Interviewer: A phenylalanine stands out at this site, at the end of a target strand beside a patch of helices. The target is a FAS1-like dehydratase domain-containing protein, and the binder is a 66-residue minibinder.

Target sequence: MGVMERIPILELKNKTGYELPILTFEIDRTLISRFTAAVGDGSPRWQTEAPPSLIPALGFDRVYELLASSDEVAVLHGATEVEFFQSVALGDTVTMKARIASARERVSGGKTTVFVNVDASYSNQLNEPVAVCRQTAIVTSK

Starting binder sequence: MFTLADIHEVIRIALEYLPHARIRIDLDFDEDDDDPVARVRIERDGVTRELVVSKDGDELKLEIVR

The predicted pose of the binder on its target:
């Protein structure tokens, strides 16, 4: 149980390769139900398996917290790319390993913008690939 | 603005069309336009489809581009 420190925007350009703490999620009824309620999908399919869209949502709230370093920094979600290899059933465990794949700084008009690609891999309790995801964040000083 | 529910629906539709596909969702936001547009590419085994997704109120509209 650690406190995740936020990354100041001026340090982001030096953070290519930064590895986030490994996160593990038990895919239980509570997690699935909370997600399906949030997205408004009550399909009976979700009684025994997780919606695929749940997987790229796992852990990225921590990424956003890491990047939103102060009230003077805005974070925009620019893109998501995901590839699914297999479904996840109720009772599975999913492990997320994520890293900053690139962080490219641009300064214009006194404002700093950093384009951050975060790569995440998701595996199950058998170490089988579940999915890979890249999210692109645009981090801007005000 | 595209919500988590909108992204869920895009992924659901994409996987119904092409199971286990690689899905890329690019969010285009024009500051002069309150109706966001997303470009979605769905790919598996050399098969590629591209969609433009827009939002009309609470409803998604999907248009196949290729």
């Amino acid at each position: 149980m650690g406190v995740m420190e936020r990354i100041p925007i001026l340090e982001l350009k030096n953070k290519t390769g930064y590895e986030l703490p490994i996160l593990t999620f038990e895919i239980d009824r509570t997690l699935i139900s909370r997600f399906t309620a949030a997205v408004g999908d009550g399909s009976p399919r979700w009684q025994t398996e997780a919606p695929p869209s749940l997987i790229p949502a796992l852990g990225f709230d921590r990424v956003y917290e890491l990047l939103a370093s102060s009230d003077e920094v805005a974070v925009l979600h620019g893109a998501t790319e995901v590839e699914f290899f297999q479904s996840v059933a109720l009772g599975d465990t999913v492990t997320m390993k994520a890293r900053i794949a690139s962080a490219r700084e641009r300064v214009s008009g006194g404002k700093t913008t950093v384009f951050v690609n975060v790569d995440a891999s998701y595996s199950n309790q058998l170490n089988e690939p579940v999915a890979v995801c890249r999210q692109t964040a645009i981090v801007t000083s005000k | 603005m595209f919500t988590l529910a909108d992204i869920h629906e895009v992924i659901r539709i994409a996987l119904e069309y092409l199971p286990h596909a690689r899905i890329r969702i690019d969010l285009d936001f024009d500051e002069d336009d309150d109706d966001p547009v997303a470009r979605v590419r769905i790919e598996r085994d050399g098969v590629t489809r591209e969609l433009v997704v827009s939002k009309d109120g609470d409803e998604l509209k999907l248009e196949i581009v290729r």

How does the binder meet that phenylalanine?

Designer: The structures and binding effects here are all computed, and only experiments could confirm them. That residue is target F84, and I11 and L15 of the binder's first helix rest against it. Earlier in that helix, L4 and A5 cover target V39, and H8 hydrogen-bonds to target D41 and S53. The binder's first strand pairs with the target's, with backbone hydrogen bonds from I23, I25 and L27 to target V82, T80 and G78, respectively. Binder R22 and R24 form salt bridges with target E81.

Interviewer: Each candidate is compared with the template, the best design so far. What does I25→S do to the starting binder?

Designer: It is predicted to weaken binding greatly. I25 bonds to the backbone of target T80, and with serine the binder cannot be placed reliably. Serine has the same backbone groups, so I infer that the isoleucine side chain helps hold the strand in shape.

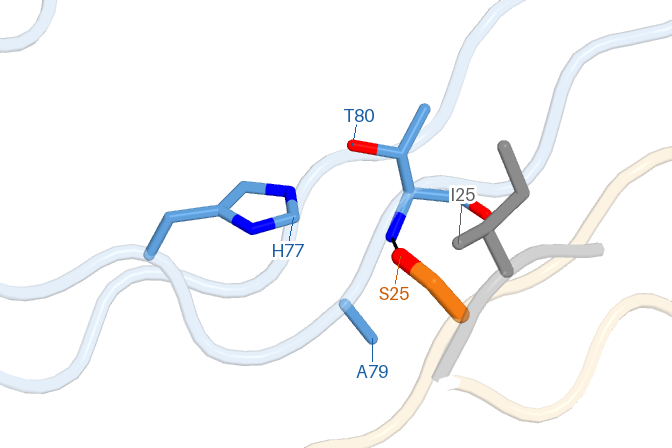
The binder's I25→S edit near target H77, A79 and T80, with the old side chain gray, the new one orange and target residues blue. Throughout, dashed lines are the polar contacts of just the one model drawn; the text goes by what most predictions agree on, which may be fewer bonds.

Interviewer: And L27→A, further along that strand?

Designer: That candidate is inferior by the score. Leucine lies against target H77 and pairs with G78, while alanine only grazes G78. Binder H8 gains contact with target P51, apparently too little to compensate.

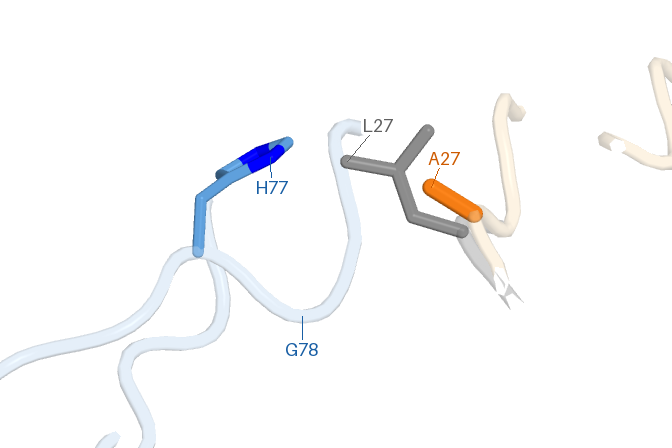
L27→A beside target H77 and G78.

Interviewer: What about A5→L in the helix?

Designer: It is expected to reduce affinity sharply. Both residues touch target V39, while elsewhere binder R22 stops packing against target E81. Leucine may be too bulky here and shift the binder, though the contacts don't establish that.

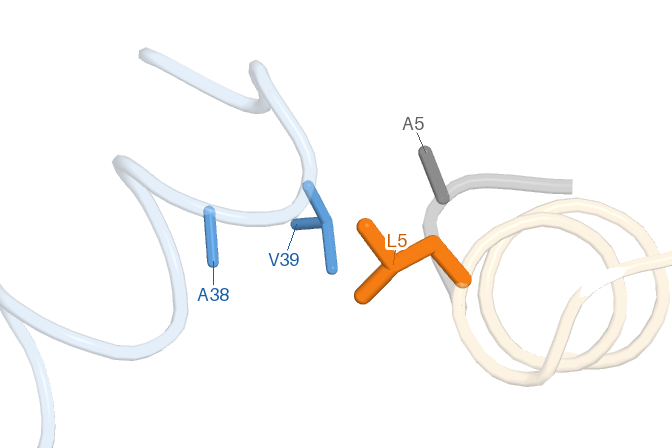
A5→L with target A38 and V39.

Interviewer: How does D26→I fare in the first strand?

Designer: Predicted binding weakens. Either residue only brushes target G78 and A79, but the salt bridge from binder R24 to target E81 disappears, so the cost may be indirect.

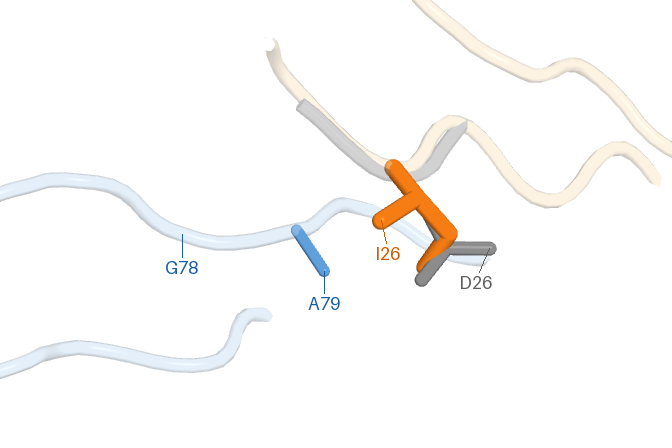
D26→I near target G78 and A79.

Interviewer: What happens with I25→T?

Designer: The candidate is far inferior by the score. The template pairs with target T80 here, whereas this binder has no dependable placement. Threonine branches like isoleucine but is smaller and polar, which suggests that branching alone is insufficient.

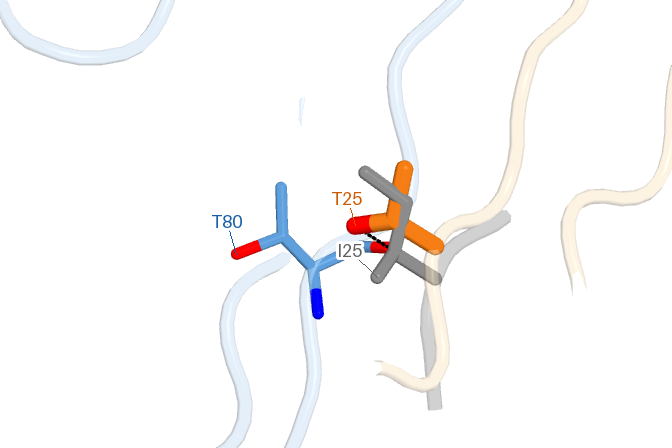
I25→T beside target T80.

Interviewer: And F29→N, in the loop after the strand?

Designer: This edit is expected to enhance affinity, and it enters the template. Phenylalanine has no lasting contact with the target, while asparagine hydrogen-bonds to the backbone of target H77. The gain could come from that bond, from removing a large ring with no target partner, or both.

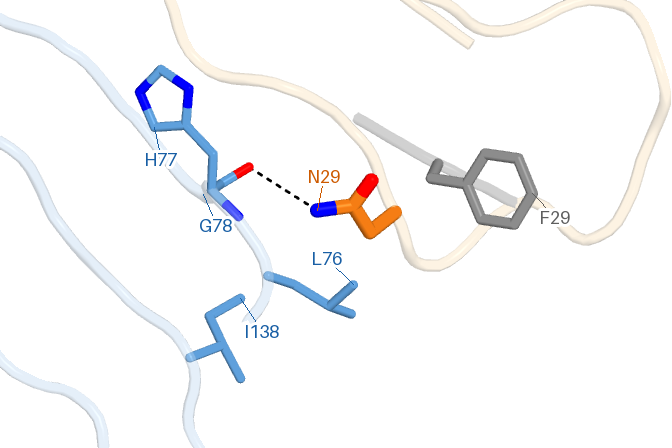
F29→N among target L76, H77, G78 and I138.

Interviewer: With N29 in place, what does L27→Y do?

Designer: It is predicted to strengthen binding. Tyrosine keeps leucine's contacts with target H77 and G78, including the backbone bond, then extends onto A79 and hydrogen-bonds to T80. A flat ring with a polar tip plausibly suits this stretch, where glycine and alanine leave room. The template now carries Y27 and N29.

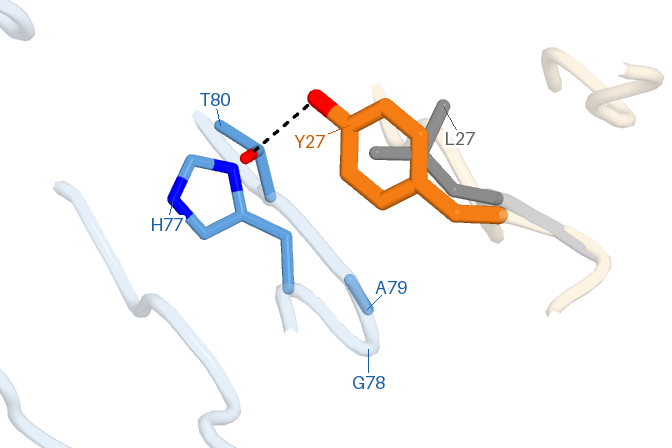
L27→Y alongside target H77, G78, A79 and T80.

Interviewer: What about R22→K, at the other end of the strand?

Designer: Expected affinity is about the same. In this template, arginine lies against target E81 and E83 without its earlier salt bridge. Lysine, also long and positive, does likewise. R22 stays.

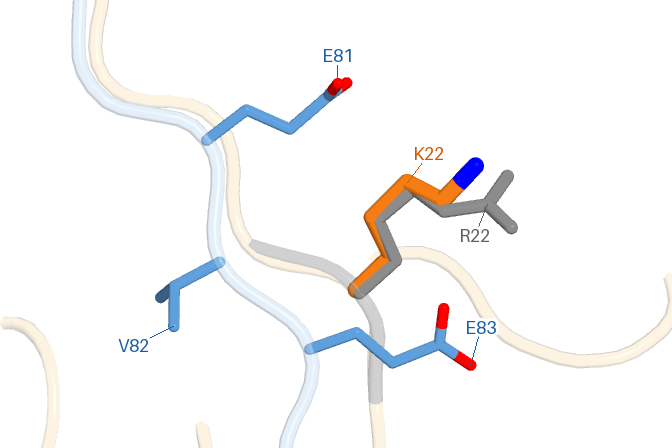
R22→K with target E81, V82 and E83.

Interviewer: And V10→I in the helix?

Designer: The two designs are level by the score. Neither residue steadily touches the target, and the extra carbon appears to be tolerated without benefit. The template keeps valine.

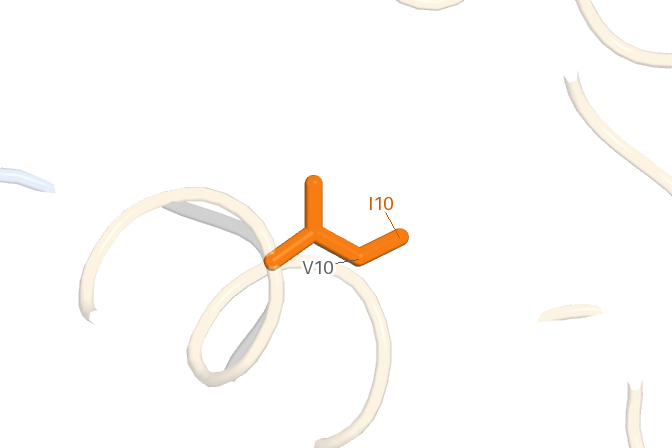
V10→I, with no target residue close enough to draw.

Interviewer: R12→E reverses a charge on that helix. What follows?

Designer: Predicted binding hardly changes. Arginine only skims target D41, while glutamate forms a salt bridge with target R45 and rests against W46. Those contacts may only repay the cost of taking water away from charged groups. The edit is not carried forward.

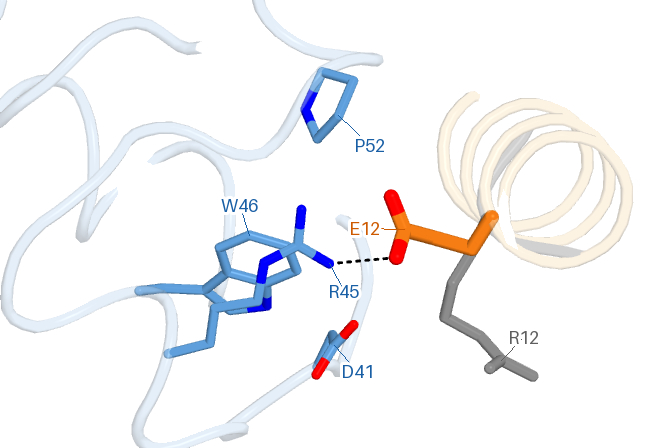
R12→E near target D41, R45, W46 and P52.

Interviewer: How does D26→M compare?

Designer: A large drop in affinity is expected. Methionine has the same marginal contact with target G78 and A79 as aspartate, but hydrogen bonds vanish from binder H20 to the target F84 backbone, Y27 to target T80, and N29 to the target H77 backbone. Losses at both ends suggest that the whole strand sits differently.

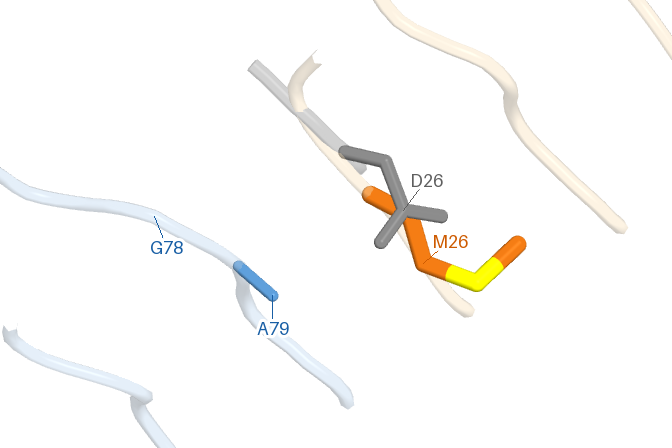
D26→M beside target G78 and A79.

Interviewer: And L62→F, in the binder's fourth strand?

Designer: It roughly ties with the template by the score. Neither side chain has a persistent target contact, so the ring adds nothing to the interface, and L62 remains.

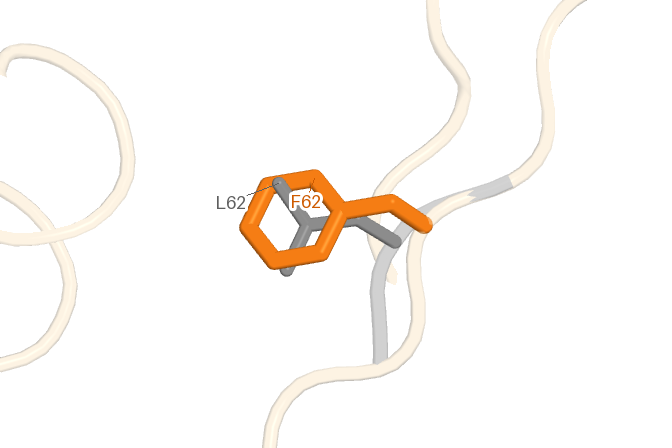
L62→F, with no target residue within drawing distance.

Interviewer: What does R22→N give?

Designer: Essentially unchanged predicted binding. Asparagine gives up arginine's contact with target E83, but still touches E81 and adds a hydrogen bond to it. A positive charge seems unnecessary here, though the template retains arginine.

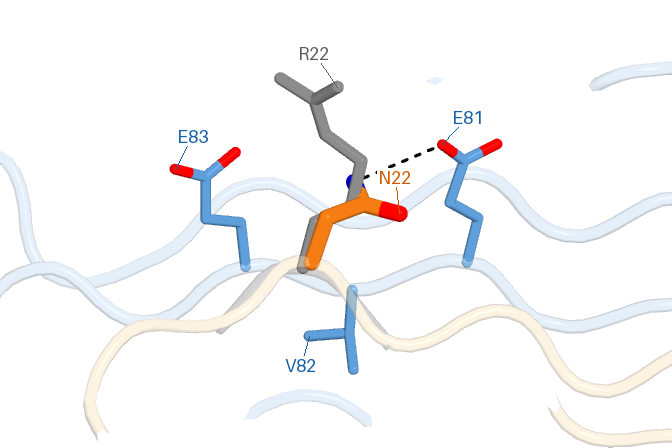
R22→N alongside target E81, V82 and E83.

Interviewer: What does I25→S do now that the template has Y27 and N29?

Designer: It is predicted to weaken binding severely. Serine keeps the backbone bond to target T80, but binder Y27 loses its contact with target A79 and its bond to T80, and binder H20 loses its bond to target F84. New contacts from binder H8 to target P51 and binder I23 to target F84 suggest a shifted fit.

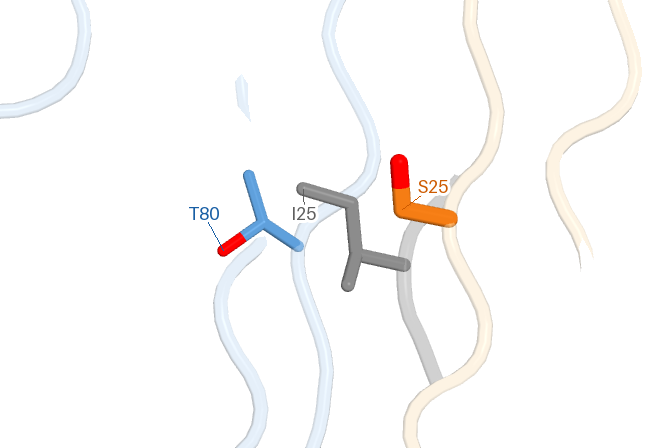
I25→S next to target T80.

Interviewer: And N29→V in the loop?

Designer: Expected affinity holds about steady, so N29 stays. Valine trades the bond to the target H77 backbone for nonpolar contact with target I138, and binder Y27 loses its bond to target T80. Neither hydrogen bond looks indispensable, then. What asparagine and valine share is being smaller than the original phenylalanine.

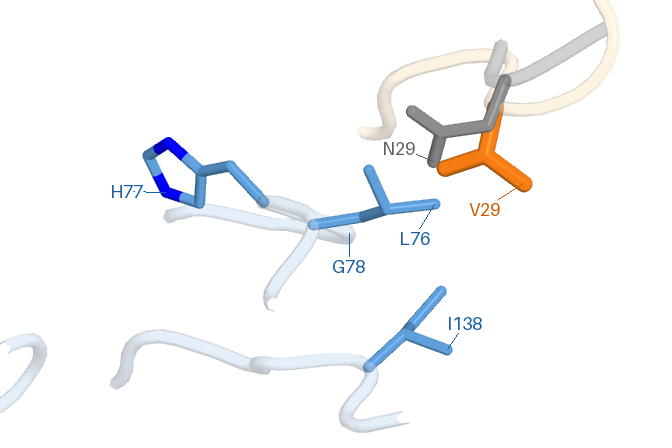
N29→V among target L76, H77, G78 and I138.

Interviewer: How about I25→L?

Designer: By the score, it is far inferior. The backbone bond to target T80 persists, and binder I23 gains contact with target F84, so the contacts don't explain the result. Leucine matches isoleucine's size and nonpolar character but branches further from the backbone, which generally suits a strand less well. Shape may matter here.

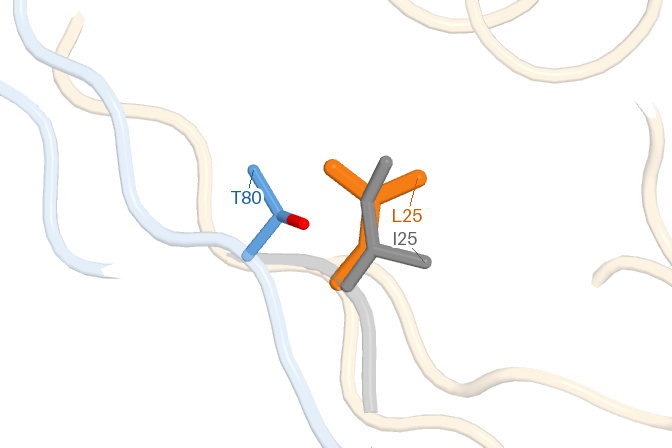
I25→L with target T80.

Interviewer: And I25→T on the current template?

Designer: It is expected to reduce affinity greatly. Pairing with target T80 survives, but binder Y27 loses its hydrogen bond to that residue. Taking serine, threonine and leucine together, I infer that this position needs both nonpolar bulk and branching next to the backbone.

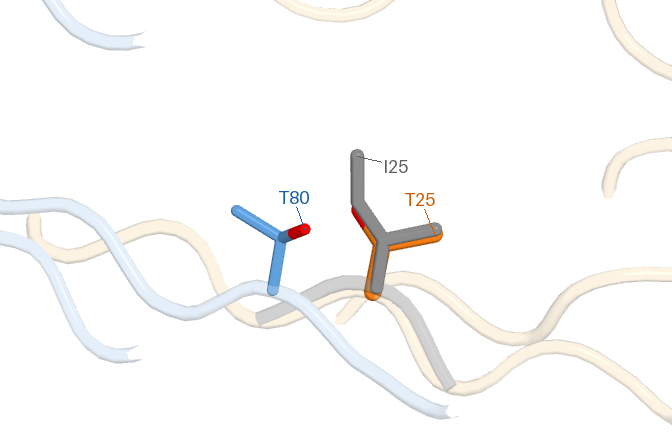
I25→T near target T80.

Interviewer: What happens with D26→G?

Designer: Predicted binding is much weaker. Glycine, like aspartate, only grazes target G78 and A79. Binder I23 gains contact with target F84, but binder H20, Y27 and N29 lose the same hydrogen bonds as with methionine. Since isoleucine, methionine and glycine all fall short, aspartate's charge or polarity may help position the strand.

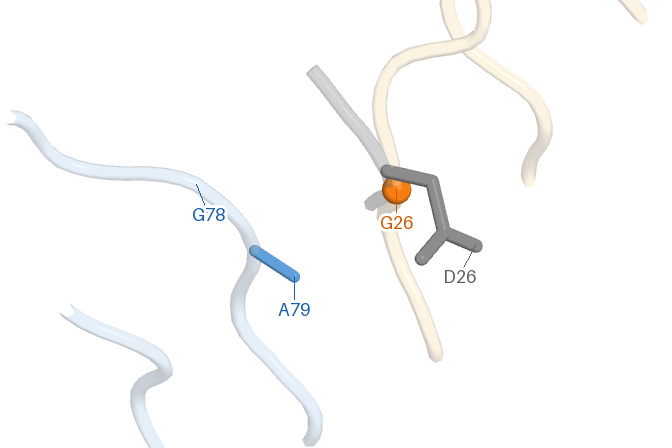
D26→G beside target G78 and A79.

Interviewer: Which design comes out best overall?

Designer: The one carrying L27→Y and F29→N. It is far superior to the start by the score, and its interface is predicted with confidence.

Its sequence is: MFTLADIHEVIRIALEYLPHARIRIDYDNDEDDDDPVARVRIERDGVTRELVVSKDGDELKLEIVR

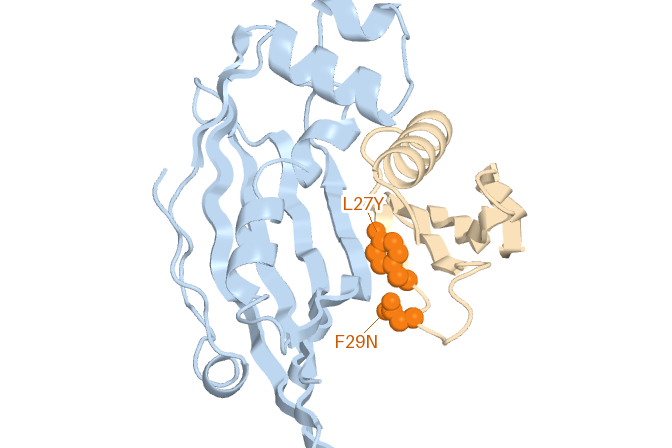
The whole final complex, with the target pale blue, the binder pale orange and the side chains from L27→Y and F29→N as orange spheres.

Interviewer: So what does this target want from a binder?

Designer: The predictions favor a paired strand with a helix beside it. In the binder's helix, nonpolar L4, I11 and L15 cover target F35, V39, P52 and F84, while H8 bonds to target D41 and S53. In the strand, I23 pairs with target V82 and R24 bridges to target E81, and nearby H20 bonds to the target F84 backbone. Those roles rest on modelled contacts alone, since no edit tests them.

Among the edited binder positions, the predictions favor a small alanine at 5, isoleucine at 25, aspartate at 26, tyrosine at 27 to span target H77 through T80, and a compact asparagine or valine at 29. Position 22 accepts arginine, lysine or asparagine, and the edits at 10, 12 and 62 make little difference. They argue against adding bulk at 5, trimming 27, or replacing I25 or D26, whose side chains seem to matter despite showing little contact with the target.